# Binding a strand edge and its neighbouring helix on an acyl-CoA thioesterase

An exposed β-strand beside a helix poses a mixed chemical problem: backbone groups need hydrogen-bond partners, while interspersed nonpolar and charged side chains need a complementary surface. Here the site belongs to an acyl-CoA thioesterase from Pseudonocardiaceae, and its partner is a 64-residue minibinder. Every structure and binding verdict below comes from computation rather than experiment.

Target sequence: MADPRAAHVHRVRVRPVDCDRQGIVHASRYPVFFEAAMVEALRSLLGSYKELEKHGIDFVMAETSIRYLAPARFDDLIRIGVRVRTLGTTTLTMGFDADVDGTPVATGWNRYVSFGTPELRSTPIPEDFRRVLERRPAPGRSATRSVPAPRR

Starting binder: MNDLLLRISERLLRRPFDSGDFRDRTVTIRFRYVDDDGDDGVIIATMTVRSGDDDVTVTIRFEF

Predicted complex (target, then binder):
Amino acid sequence: MADPRAAHVHRVRVRPVDCDRQGIVHASRYPVFFEAAMVEALRSLLGSYKELEKHGIDFVMAETSIRYLAPARFDDLIRIGVRVRTLGTTTLTMGFDADVDGTPVATGWNRYVSFGTPELRSTPIPEDFRRVLERRPAPGRSATRSVPAPRR
Amino acid sequence: MNDLLLRISERLLRRPFDSGDFRDRTVTIRFRYVDDDGDDGVIIATMTVRSGDDDVTVTIRFEF
């Protein structure tokens, strides 16, 4: 079952280059898969990855964590659910859940720092990005949306 | 920059700490940027592999 909290689902077809001699995905490929998933999730959330360039920032990885659950094999289709876990002043943590046909193969998270370019110093996440990143659907919310709140 | 960090991560994960399965292990890699006068820069990457009650930590210095 896909996590209903996922902001984006990224798909990776496992290629021979991803695998060891036994056809099992190397542990070292998951950081690459997760970073690709994060980039696509940001594109989906922000409308365009070029929005980062317009604000003169980039998200630079400070920490990555992966728990390996089960092997994935050549020609598997790995689904990677991506969600925003936490959002600080200059930091963003994205969570990842990877499965093959519903069987979990890995889970993890990446912590990013918002860096100003060209000065290459940490800088607060722009408010318009913050608003988008904070607007995650909340599970189990009551259907009391009779109050006309602005949509996002 | 993230391309470089991914390459460092790959290098760390291909090292044979344990010739066994990574199943049920958690790997965490933390990157710290260090300005070093007169050099292009240094990344200190610390990898912790957690398996049950045991942790193994490896630190590598990467100049770029």

Initially, the binder's first strand pairs with the target strand from A62 to Y68, and its helix lies across target S28, P31, E35 and M61. Each step is compared with the working design, the best so far, and only improvements are carried forward.

## The strand edge and adjoining loop

The first step, F22→L, leaves predicted binding about the same. In a binder loop, phenylalanine touches target A27 and Y68. Leucine keeps only Y68, which suggests that the A27 contact is dispensable here.

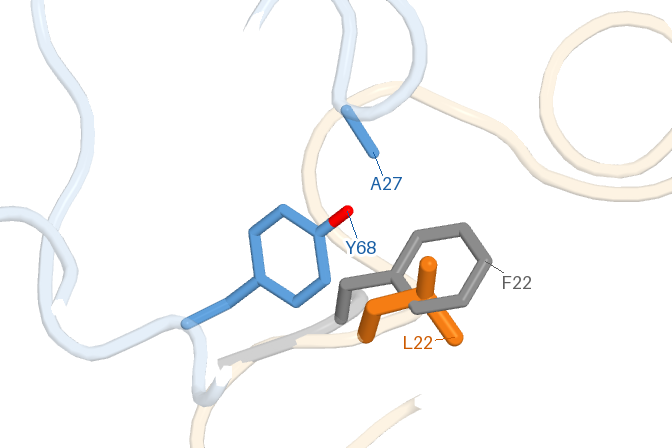
F22→L, with the old side chain in gray, the new in orange, and target A27 and Y68 in blue. Throughout, dashed lines are the polar contacts of just the one model drawn; the description keeps to bonds found in a majority of the models.

With F31→L, the design is predicted to bind far worse. This first-strand position retains its backbone hydrogen bond to target A62 but stops packing against M61 and A62. The smaller leucine probably cannot cover the nonpolar patch that the ring reaches.

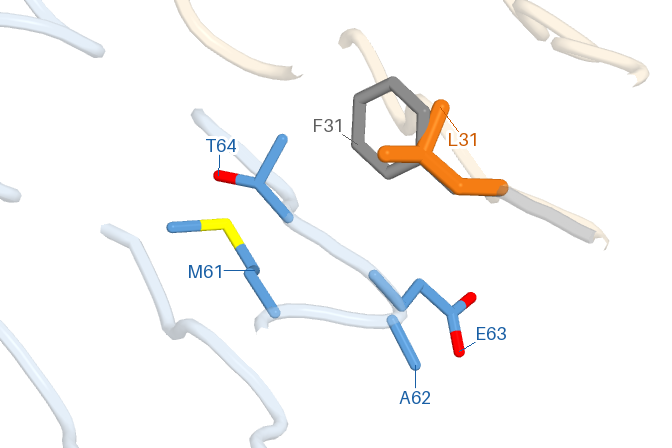
F31→L beside target M61, A62, E63 and T64.

## The helix face and its periphery

L6→V is expected to make little difference. This binder helix residue stays against target E35 and trades P31 for V32, apparently an even exchange of nonpolar contacts. Leucine remains.

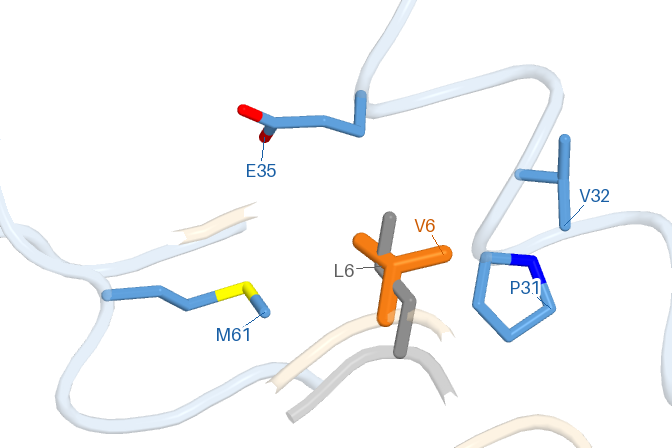
L6→V beside target P31, V32, E35 and M61.

Together, R15→E and V34→I are predicted neither to help nor to hurt. The charge reversal in the helix and the added bulk in the first strand both fall at positions without lasting target contact.

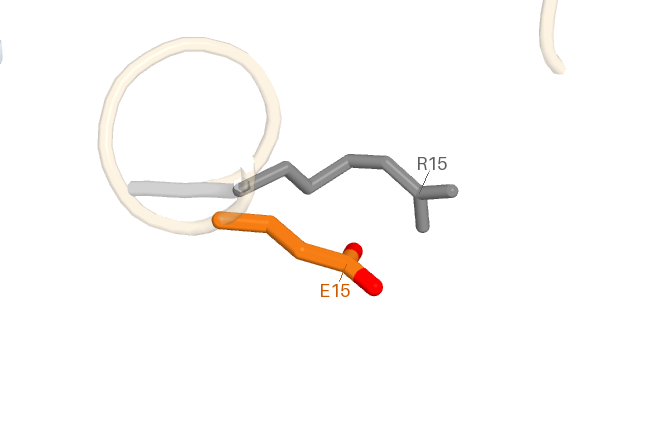
R15→E, with no target residue near enough to draw.

T48→V also leaves predicted binding essentially unchanged. It replaces a hydroxyl with a methyl on the second strand, where neither side chain engages the target.

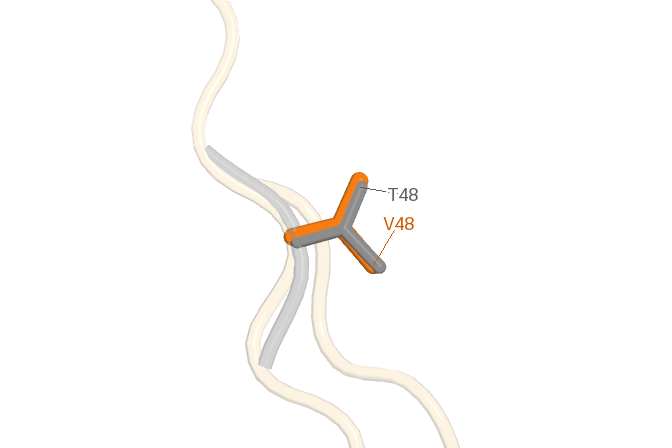
T48→V, with no target residue in range.

The next step combines L6→V with D54→N and is expected to help, so both edits enter the working design. Valine again trades target P31 for V32, while loop residue 54 makes no stable contact in either form. Binder V27 gains a backbone hydrogen bond to target S65, and binder N2 loses its bond to target E35. Since valine alone is neutral, the benefit plausibly comes from removing the loop's charge or from the combination, although the contacts do not show how.

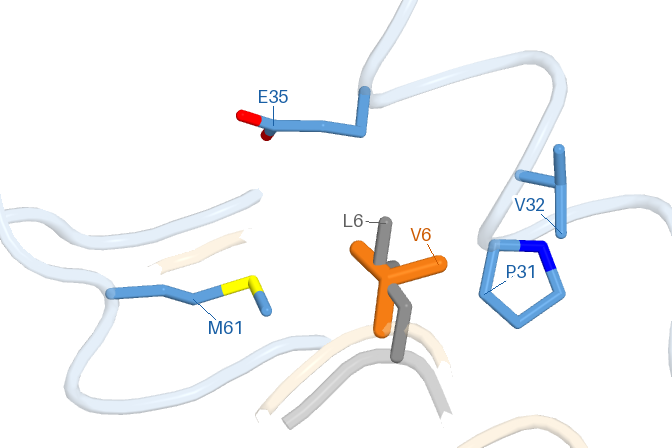
L6→V among target P31, V32, E35 and M61.

N2→E with D24→N is expected to hurt greatly. The amide of binder N2 hydrogen-bonds to the backbone of target F59 and M61, whereas glutamate only grazes V32. Binder residue 24 keeps its backbone pairing with target Y68, but binder E10 loses a salt bridge to target R29. Glutamate's inability to donate a side-chain hydrogen bond is a likely cause, though neither edit is tested alone.

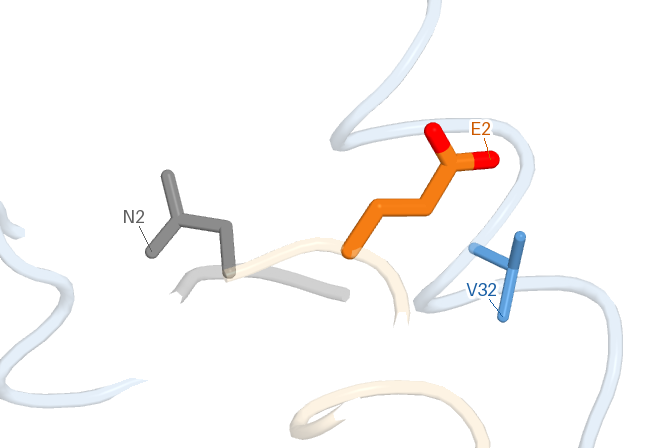
N2→E near target V32, with the old binder overlaid on the new pose.

The pair N2→M and V6→F is predicted to bind far worse. The binder adopts a different pose, with methionine against target M61 and T64, and phenylalanine against S28, P31 and I66 instead of valine's V32 and E35. This packing apparently cannot replace the asparagine's hydrogen bonds, but the ring's bulk could equally be responsible.

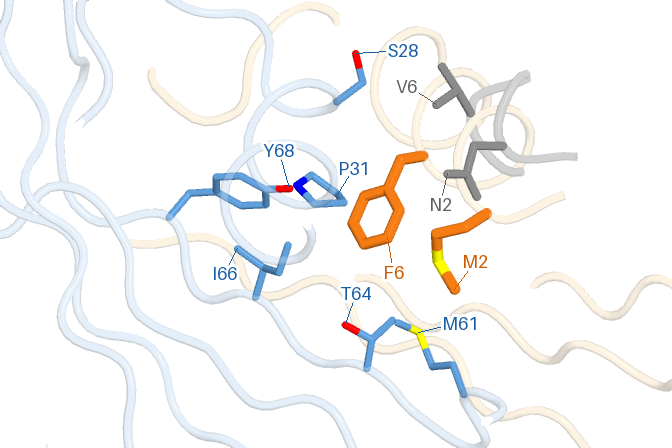
V6→F and N2→M near target S28, P31, M61, T64 and I66, with the old binder overlaid on the new pose.

After L13→Y, predicted binding is about level, and leucine stays. Tyrosine preserves the packing against target S28 and P31, reaches A27 and hydrogen-bonds to Y68. Losses elsewhere, including binder S9's contact with target P31, may offset these additions.

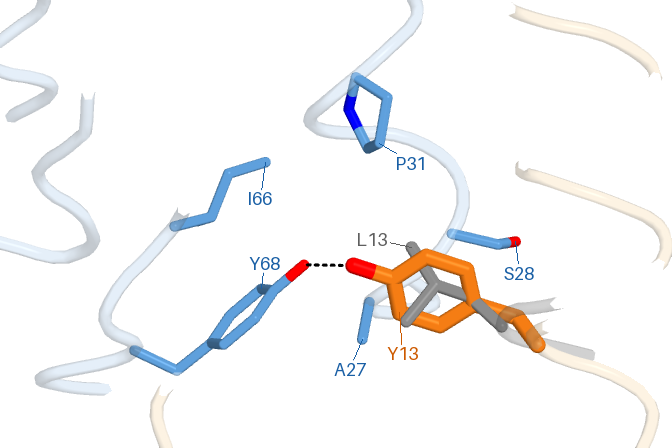
L13→Y beside target A27, S28, P31, I66 and Y68.

Combining V6→Y with L13→T is expected to hurt severely. Tyrosine loses valine's hold on target V32 and E35 and finds no steady partner. Threonine merely brushes A27, S28 and Y68, where leucine rests against S28 and P31. Both helix positions lose packing, so neither edit can be blamed alone.

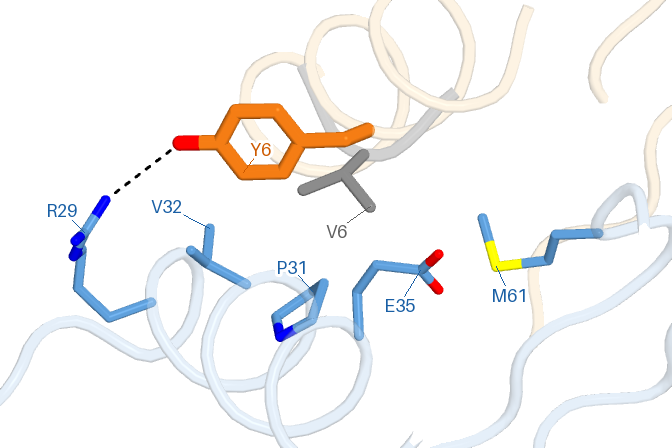
V6→Y near target R29, P31, V32, E35 and M61.

## The binder's sheet

With R50→E, the design is predicted to bind better, and the edit is kept. Neither residue at this second-strand position contacts the target steadily, yet the pose shifts. Binder F17 takes over target A27 and Y68 from F22, binder D24 loses its backbone pairing with Y68, and binder D55 meets target R67. The third strand now lies along the target's edge in place of the first. The charge reversal may favor this arrangement indirectly, but no direct contact explains it.

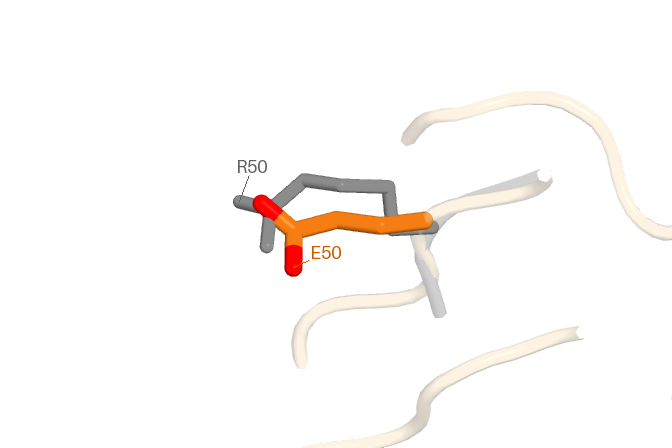
R50→E, with no target residue close enough to show.

## The polar patch on the target helix

E10→D is expected to hurt greatly. Binder E10 lies against target S28 and V32 and forms a salt bridge with R29, while aspartate makes only a hydrogen bond to S28. The charge is unchanged, so the shorter reach is the likely problem.

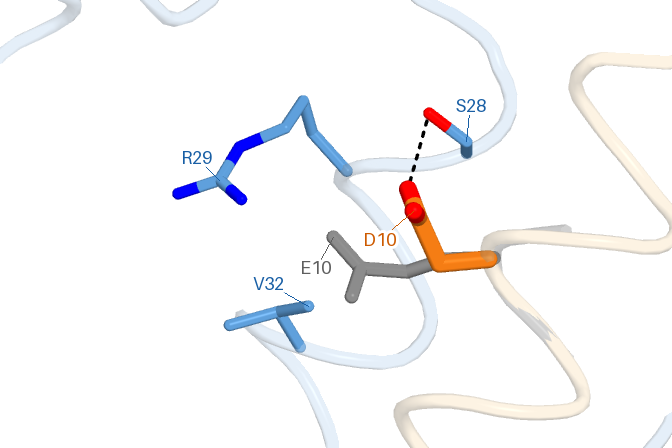
E10→D beside target S28, R29 and V32.

E10→Q is predicted to bind worse. Glutamine retains the packing against target S28 and V32 and hydrogen-bonds to the S28 backbone, but cannot form the salt bridge. Its penalty is milder than aspartate's, suggesting that length preserves the packing and that charge helps when it can reach target R29. Glutamate stays.

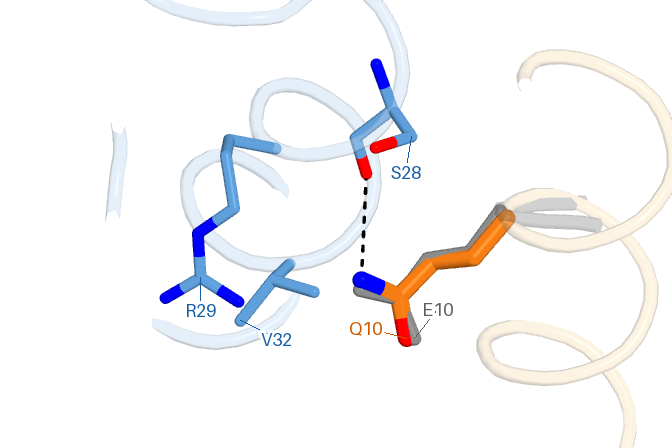
E10→Q beside target S28, R29 and V32.

## Along and behind the strand pairing

D55→N together with V56→Y is expected to hurt. Binder residue 55 loses its packing and salt bridge with target R67, and residue 56 loses its backbone bond to target Y68. The pose shifts, restoring earlier contacts of binder F22, D24 and R25. Either the lost charge or the added bulk could unsettle the third strand's pairing.

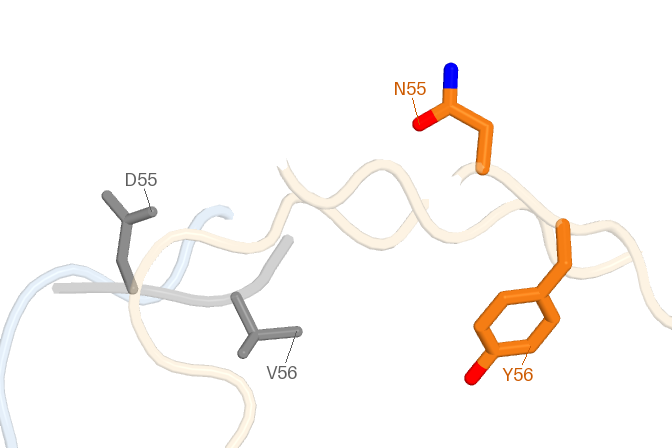
D55→N and V56→Y, with the old binder overlaid on the new pose and no target residue in range.

A design carrying T57→E and F64→Y is predicted to bind worse. Glutamate keeps threonine's contact with target R67 and adds a salt bridge. Tyrosine keeps phenylalanine's contact with target V60, reaches F115 and hydrogen-bonds to the M61 backbone. These gains do not explain the decline, and neither edit is retained.

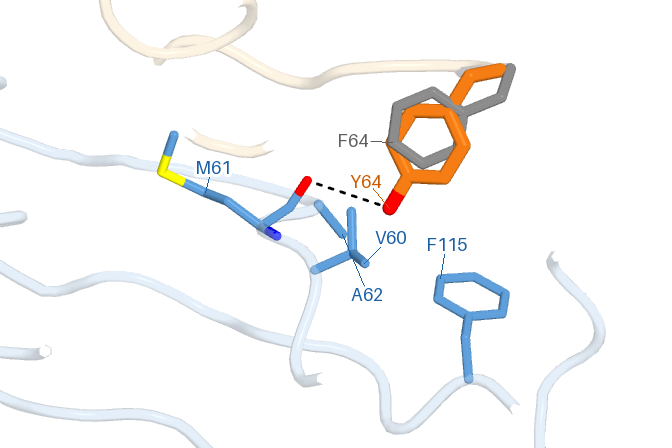
F64→Y beside target V60, M61, A62 and F115.

I29→R is expected to help and joins the working design. Binder I29 touches target T64 in the starting pose, but in the current one neither isoleucine nor arginine has a lasting target contact. A charged side chain may suit the first strand now that it is away from the interface, though the contacts cannot confirm this.

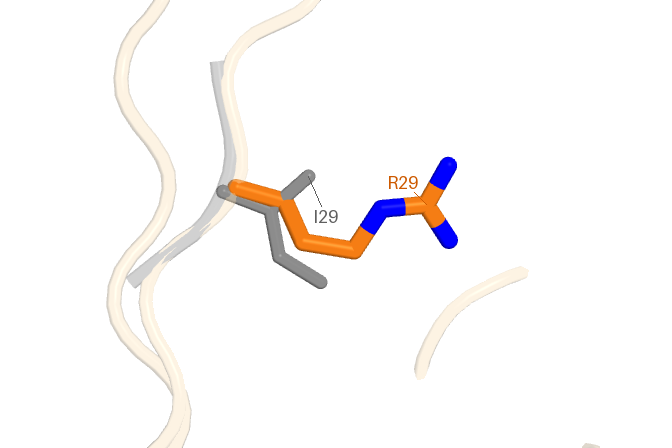
Binder I29→R, with no target residue near enough to draw.

## The interface as a whole

The best design carries L6→V, I29→R, R50→E and D54→N and is predicted to bind far better than the start, with a confidently modelled interface.

Final binder: MNDLLVRISERLLRRPFDSGDFRDRTVTRRFRYVDDDGDDGVIIATMTVESGDNDVTVTIRFEF

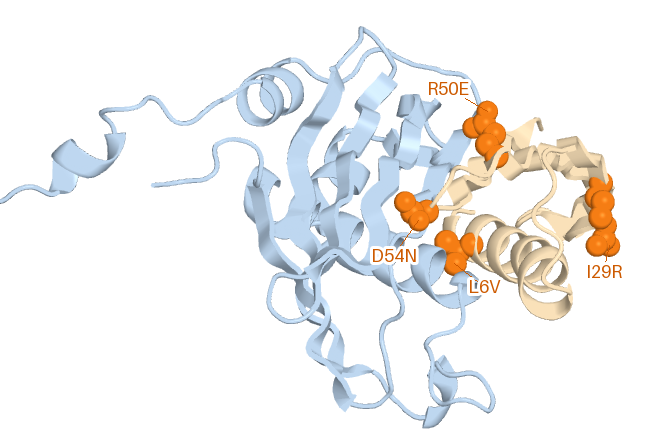
The final complex, with the target in pale blue, the binder in pale orange and side chains that differ from the start as orange spheres.

The predictions favor a binder strand paired with the target's edge, here through the backbones of binder V56, V58, I60 and F62. At one end, binder F17 covers target A27 and Y68, and acidic D55 meets target R67. At the other, they favor an aromatic ring against target M61 and A62, supplied first by binder F31, where leucine is a poor substitute, and finally by F62.

On the binder helix, they favor asparagine at position 2 for the target backbone, valine or leucine at 6, glutamate at 10 for target R29, and leucine or tyrosine at 13. They argue against shortening or neutralizing E10. Less directly, because the evidence comes from paired edits, they discourage replacing N2, placing aromatics at 6 or 56, shrinking residue 13 or neutralizing D55. Additional contacts alone do not ensure better predicted binding, and positions outside the interface deserve attention, since every retained step includes a change of charge at one of them.